# A minibinder for a Limnobacter Hpt domain-containing protein

The target was an Hpt domain-containing protein from Limnobacter.

Target sequence: MTKTNESKIRLSGLIDMDDTLQRLGDDQQLFYQVLRWFAADLPNTLAGIETCLVSGDAQKTREAVHKLKGSAANAGATGLHAMVVEAEQLCKANELAKVKTRMVSVRQEINQIITLIEQLDD

Starting binder sequence: SSEEEEKTRKEFIKEILEKMKELAKKDPEALKQVAESIGAVVYFDEDDDEVYADIPEDDDDPEKRIDIREYLEDLSLVNLAVLLSQLEQALAQ

Predicted structure:
């Protein structure tokens, strides 16, 4: 088994590969490019959310979380998207301590997604 | 490179703006559905021939409208690519 095939199998547990490919017009090259853009953006997006959390500004935190929500939905990262939807609701309720707790799982899934997408470039 | 990514971003935004106006005239309900897939509510103003974004926020000023270009410039390449693909598919029906 190639490393790339193993990464695709694992990634399919985190990304709805068929749905996202279909939304991109079945263009495989564009689909993998979208995944690469997604992975490249995630570290800065995560850092932005965590900076806003430290500031204590619930509206800025919500705006940062909302950006991740949109890109996760479009990339087909359905599990990550569900966690980020919950985090955004907590921001709206000004429950930032609970947002910090939810970000533990968000960060873990982001790290898995990045690792698996990077392994596709082998 | 970040230069190629910025060039791609500008080209995507230009194409999206053109296709949104075209779709608004052809099938405004399809435009609404495509925009909702990226979390935006849009409308087309026949008087100035422009598309506007209305960001659905519970705690924002609901009467404020953002120029769709400003909204698009804040989107990732992921969101822009999906939006453009969805617009192309809707126009091709």
């Amino acid at each position: 088994m190639t490393k790339t095939n193993e990464s695709k199998i694992r990634l399919s547990g985190l990304i709805d590969m068929d749905d996202t490919l279909q939304r991109l017009g079945d263009d495989q090259q564009l689909f993998y490019q979208v995944l690469r853009w997604f992975a490249a953006d995630l570290p800065n997006t995560l850092a932005g959310i965590e900076t806003c959390l430290v500031s204590g500004d619930a509206q800025k935190t919500r705006e940062a979380v909302h950006k991740l929500k949109g890109s996760a939905a479009n990339a087909g990262a359905t599990g990550l998207h569900a966690m980020v939807v919950e985090a955004e609701q907590l921001c709206k309720a000004n429950e930032l301590a609970k947002v910090k707790t939810r970000m533990v799982s968000v960060r873990q899934e982001i790290n898995q997604i990045i690792t698996l997408i990077e392994q596709l470039d082998d | 490179s970040s230069e190629e990514e910025e060039k791609t971003r500008k080209e995507f935004i230009k194409e999206i703006l053109e296709k949104m106006k075209e779709l608004a005239k052809k099938d405004p309900e399809a435009l609404k559905q495509v925009a909702e897939s990226i979390g935006a509510v849009v409308y087309f103003d026949e008087d100035d021939d422009e598309v506007y974004a209305d960001i659905p926020e519970d705690d924002d000023d609901p009467e404020k409208r953002i120029d769709i270009r400003e909204y698009l410039e804040d989107l990732s390449l992921v969101n822009l690519a999906v939006l453009l693909s969805q617009l192309e598919q809707a126009l091709a029906q």

All structures and binding effects described here came from computation, and none was measured.

## Helix 4 and the surface around target W37

Trial 1 installed E5M and A81Q, and the binder was predicted to be inferior to the reference, meaning the best design so far (here, the starting one). In binder helix 1, E5 had grazed target W37, whereas M5 grazed target D41. In helix 4, A81 had only brushed target L24, V34 and W37, while the longer Q81 pressed against L30, V34 and W37. A polar amide may sit poorly among such hydrophobic groups, though either mutation could have been responsible.

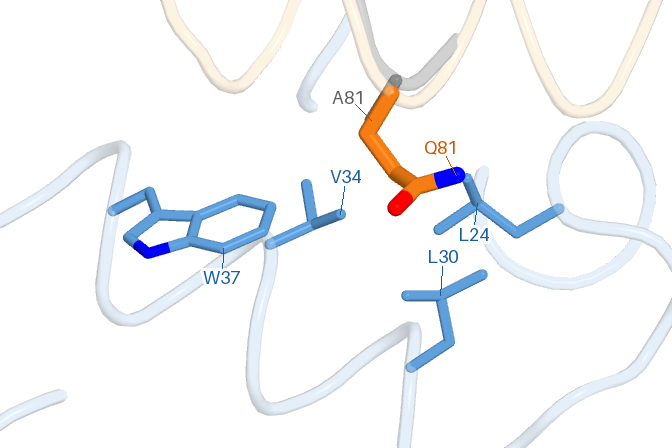
A81Q beside target L24, L30, V34 and W37, with the old side chain gray, the new one orange and target residues blue. These views use one predicted model apiece and draw its polar contacts as dashes; the discussion ignores those that don't recur across predictions.

In trial 2, V82K was a heavy loser for predicted binding. The valine in helix 4 had rested on target L24 and N74, and with lysine there the binder could no longer be placed reliably. A long, charged side chain probably did not fit a site occupied by a compact one.

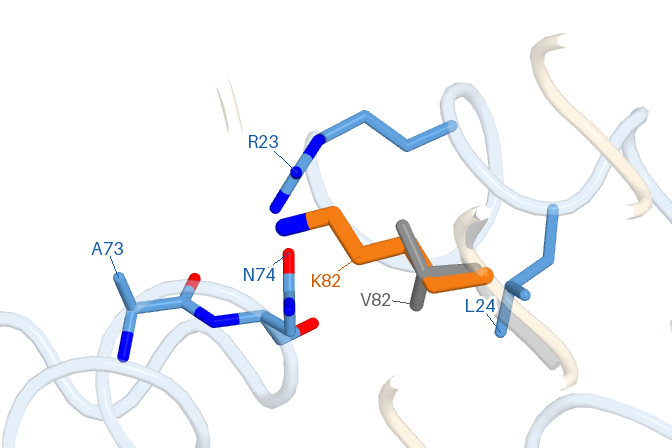
V82K laid onto the earlier design's pose, with target R23, L24, A73 and N74.

For L77V, in trial 3, the computed binding outlook was negative. Both residues packed against target W37 from helix 4, so the partner was unchanged. The shorter valine may have covered the indole ring less well.

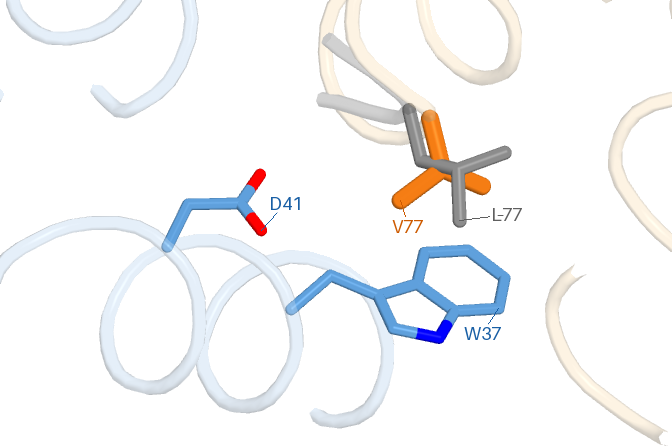
L77V with target W37 and D41.

With T8S and A81S in trial 4, the modelled association deteriorated sharply. Binder T8, in helix 1, had leaned on target W37, and A81 had lain close to the same ring, but the variant had no dependable pose. Both mutations made a hydrophobic contact area more polar, which may explain the loss without showing which mattered more.

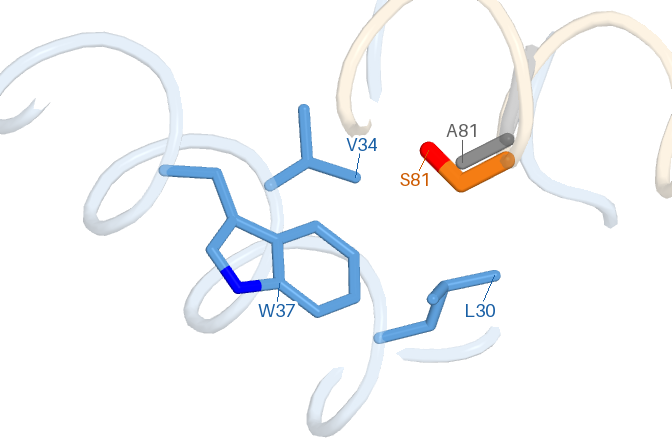
A81S with target L30, V34 and W37.

Relative to the reference, D58V and A81V in trial 5 greatly weakened the predicted association. Binder D58, in a loop, had only skimmed target K92, and the variant's placement was too uncertain to reveal new contacts. Crowding at position 81 was plausible, but the loop mutation could not be excluded.

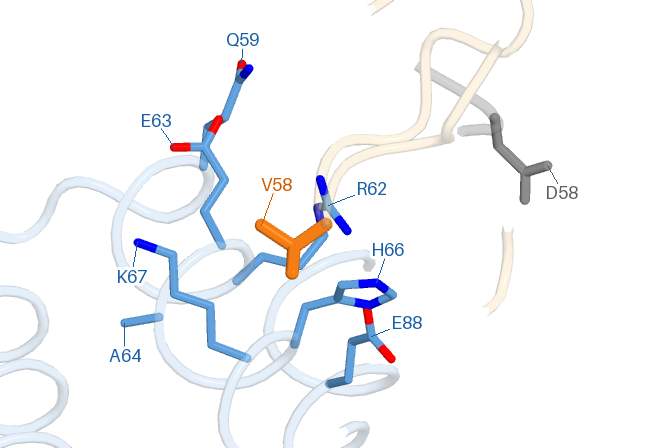
D58V laid onto the earlier design's pose, with target Q59, R62, E63, A64, H66, K67 and E88.

## The edge at target G25 and the neighbours of W37

After Q89L in trial 6, the predicted affinity was higher. Binder Q89, in helix 4, had hydrogen-bonded to the backbone of target R23, and leucine instead settled onto G25 in a target loop. Glycine leaves its backbone open to close approach, and covering it was apparently worth more than the lost hydrogen bond. This variant became the reference.

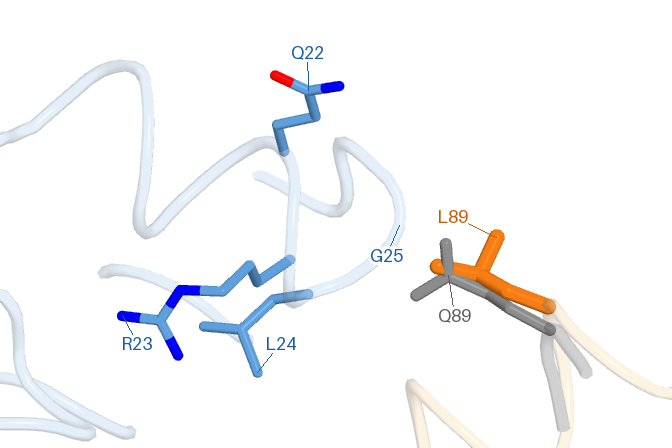
Q89L with target Q22, R23, L24 and G25.

Trial 7 installed E5N and T8F, giving a binder computed to be roughly equivalent. Binder N5 formed a hydrogen bond with target W37, which E5 had scarcely reached, and F8 packed on that ring as threonine had. Meanwhile, binder V78 lost its packing against target N74. Gains and losses may have cancelled, and neither mutation was kept.

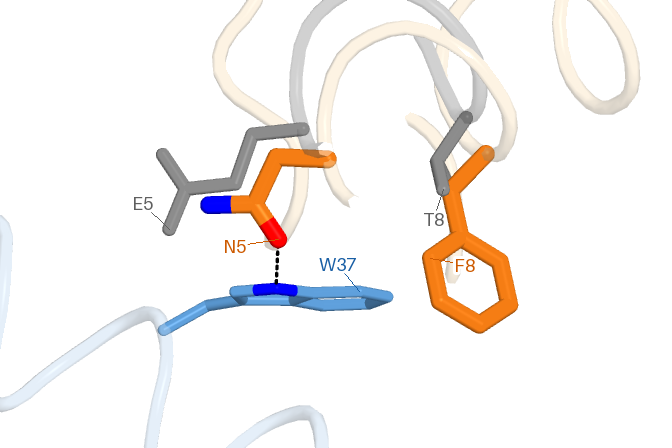
T8F and E5N with target W37.

In trial 8, A81P was a loser for predicted binding. Proline packed against target L30, V34 and W37, all of which alanine had touched only lightly. Elsewhere, binder S85 gained a hydrogen bond to the target R23 backbone, but binder L89 came off target G25. Proline lacks the backbone NH that a helix uses, so it may have distorted helix 4.

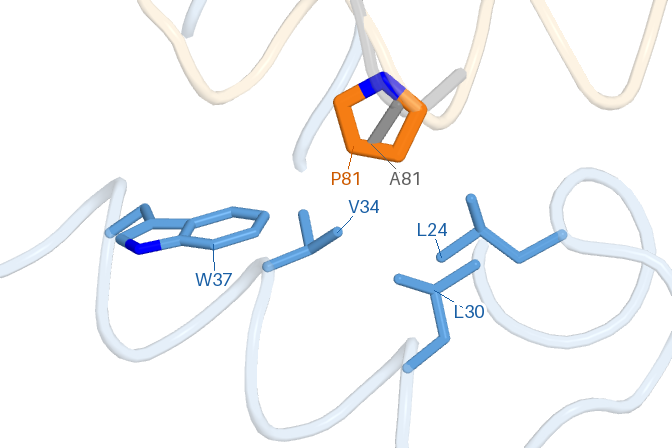
A81P with target L24, L30, V34 and W37.

For F12L, in trial 9, the modelled outlook was negative. Binder F12 had reached from helix 1 to target W37, whereas leucine made no lasting contact with the target. The larger aromatic ring seemed necessary to span that gap.

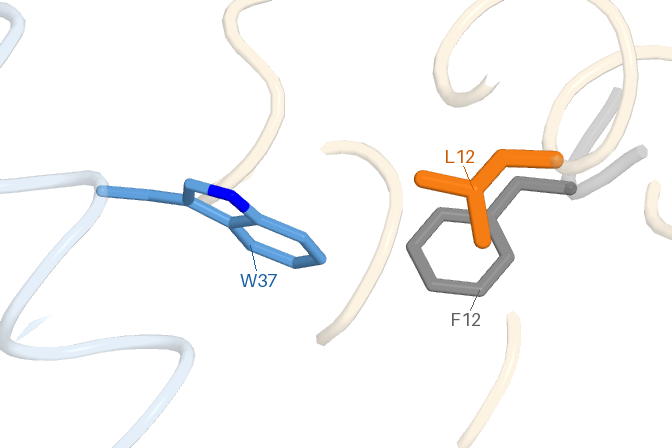
F12L with target W37.

## Target N74 and the surrounding surface

With D67L and N79D in trial 10, the predicted association improved. Binder position 67, in strand 3, had no persistent target contact as either residue. In helix 4, D79 hydrogen-bonded to target N74 just as N79 had. A carboxylate may accept that bond more strongly, or leucine may have helped the binder's own fold, but the contacts did not settle the cause. Both mutations entered the reference.

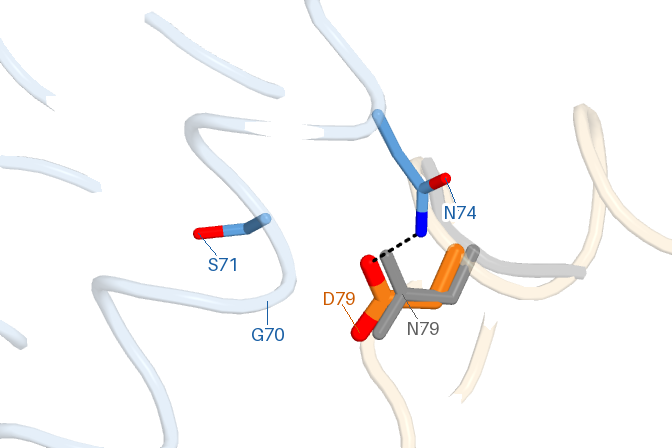
N79D with target G70, S71 and N74.

Relative to that reference, L77Y and L89K in trial 11 severely weakened the computed association. The binder's two leucines had covered target W37 and G25, and no trustworthy pose emerged without them. Tyrosine may have been too bulky and lysine too polar, but their effects were not separated.

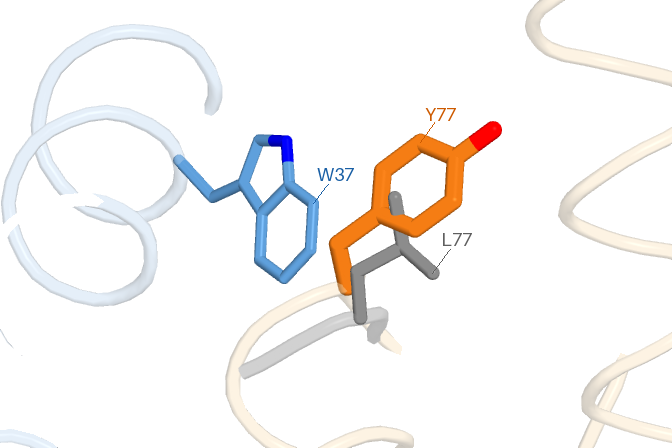
L77Y with target W37.

After E57Q in trial 12, the expected affinity was about the same. Binder E57, in a loop, had formed a salt bridge with target R62, while neutral glutamine had no stable partner on the target. That bridge apparently contributed little, as is common for charges exposed to water. The reference kept E57.

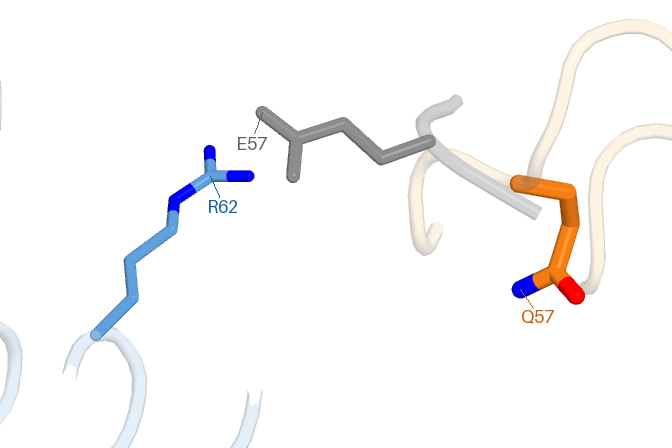
E57Q with target R62.

Trial 13 installed V82T, and the predicted binder was about equivalent. Threonine retained valine's packing on target N74 but not on L24, and binder V78 lost contact with target A75. Threonine has nearly the shape of valine, so, taken with V82K, this suggested that compactness mattered more than strict hydrophobicity. The reference kept V82.

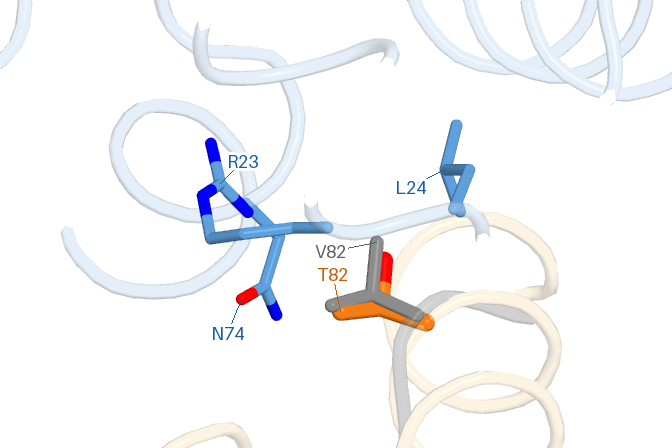
V82T with target R23, L24 and N74.

In trial 14, D79G was a loser for modelled binding. Glycine gave up the hydrogen bond to target N74 and hardly reached that residue, and binder V82 also lost its packing there. The missing bond and glycine's tendency to loosen a helix could both have contributed.

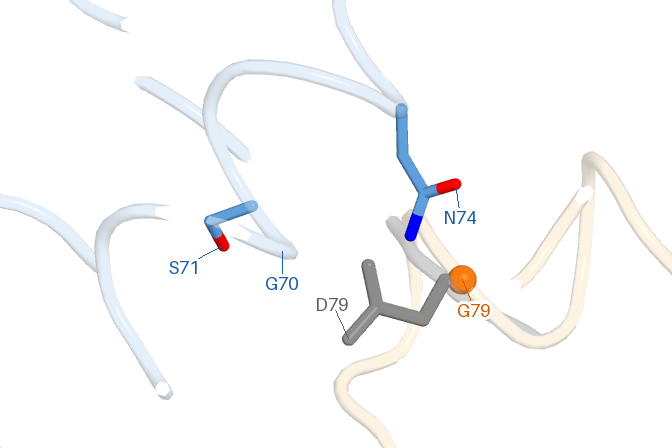
D79G with target G70, S71 and N74.

For S76D, in trial 15, the predicted outlook was negative. Binder S76, in the loop before helix 4, had made slight contact with target D41 and S71. Aspartate placed a negative charge close to that of D41, making repulsion the likely explanation.

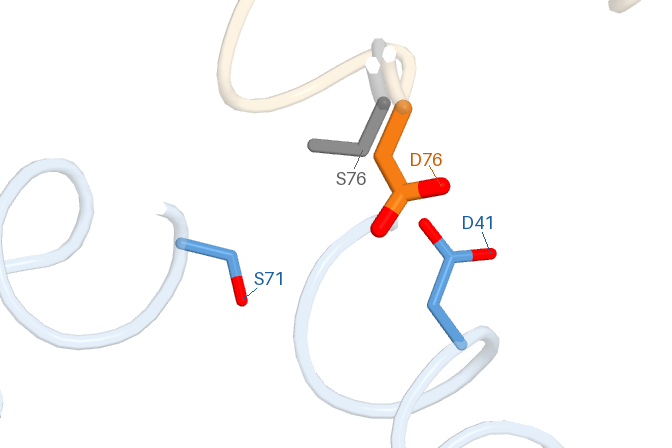
S76D with target D41 and S71.

With D74Y and D79P in trial 16, the computed association deteriorated. Binder D74, in helix 3, had only grazed target K67 in this reference, and tyrosine hydrogen-bonded to the backbone of target E63. Binder S76 also gained a hydrogen bond to target S71. However, P79 merely packed on target N74, where aspartate had hydrogen-bonded. Losing that bond would fit the D79G result, although D74Y might have shared the blame.

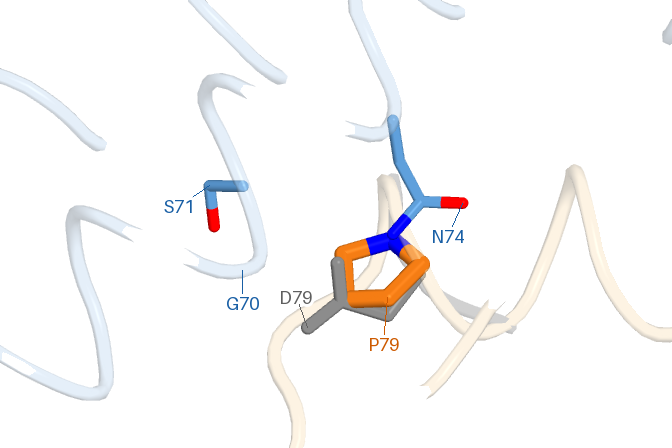
D79P with target G70, S71 and N74.

## Helix 2 at target N74, helices 1 and 4 at target W37

Relative to the reference, S37V in trial 17 strengthened the predicted association. Binder S37, in helix 2, had been in only faint contact with target N74, whereas V37 made a backbone hydrogen bond to it. Valine's side chain cannot form hydrogen bonds, so it presumably helped by positioning the main chain. The mutation was carried forward.

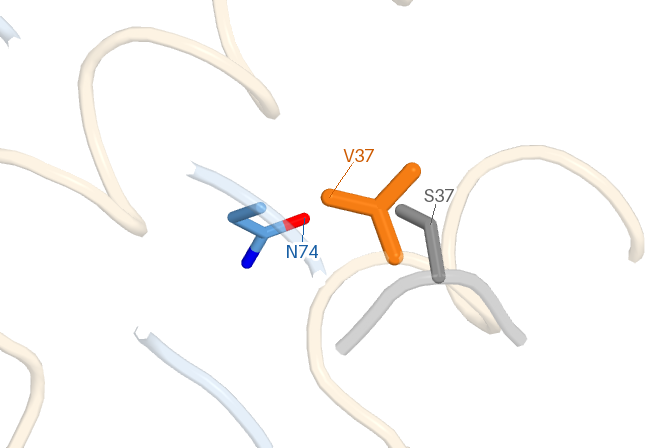
S37V with target N74.

After E5H and A81V in trial 18, the predicted affinity was much lower. Binder H5 lost the glutamate's marginal contact with target W37. Binder V81 packed on target L30 and W37, replacing alanine's light contacts with L24, L30, V34 and W37. A81V had now featured in two large losses with different partners, which cast suspicion on its branched bulk, though it was never tested alone.

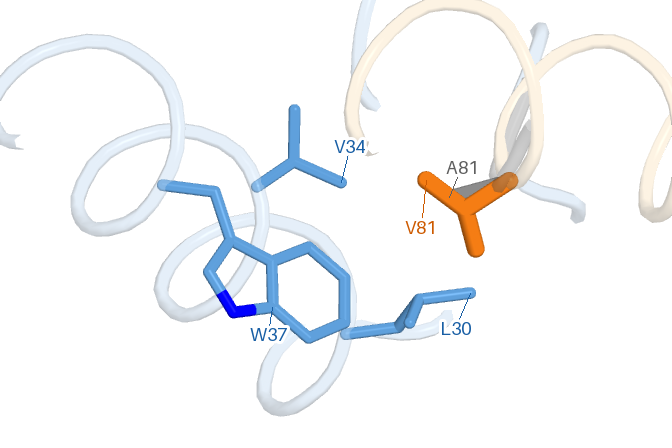
A81V with target L30, V34 and W37.

## What the target wants from a binder

The best design was the one from trial 17, carrying S37V, D67L, N79D and Q89L. It was predicted to bind far better than the starting design, and its interface was modelled with confidence.

Final binder sequence: SSEEEEKTRKEFIKEILEKMKELAKKDPEALKQVAEVIGAVVYFDEDDDEVYADIPEDDDDPEKRILIREYLEDLSLVDLAVLLSQLELALAQ

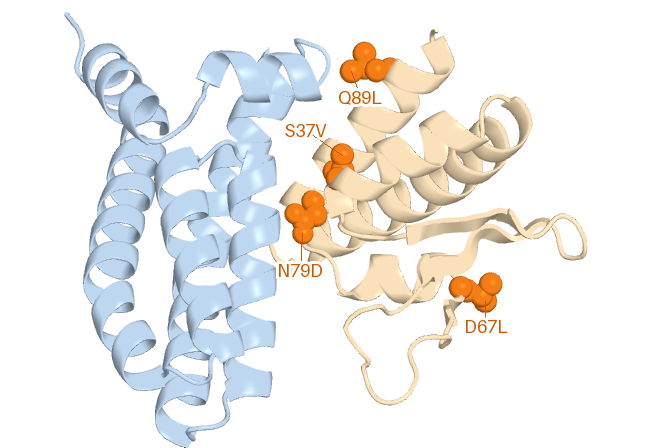
The whole final complex, with the target pale blue, the binder pale orange and side chains that differ from the start as orange spheres.

The predictions favored hydrophobic cover for target W37, supplied by binder T8, F12, L77 and V78. Shrinking F12 or L77 was unfavorable. V78, which was never mutated, also reached target V34, F38, N74 and A75. At binder position 81, they favored alanine: every variant replacing it fared worse, although only proline was tested alone.

Around target N74, the predictions favored a hydrogen-bonding side chain such as aspartate at binder position 79, valine at 37 with its backbone bond, and compact valine or threonine at 82. At target G25, they preferred leucine to glutamine at binder position 89. Binder S85 on target L24 and Q86 at the target R23 backbone completed that edge, but neither was varied.

Salt bridges offered less guidance: the one to target R62 seemed dispensable, and the one from binder D74 to target K67, present in the final model, was never tested alone. The predictions argued against lysine at binder position 82, proline at 81, glycine at 79, and a negative charge at 76 beside target D41.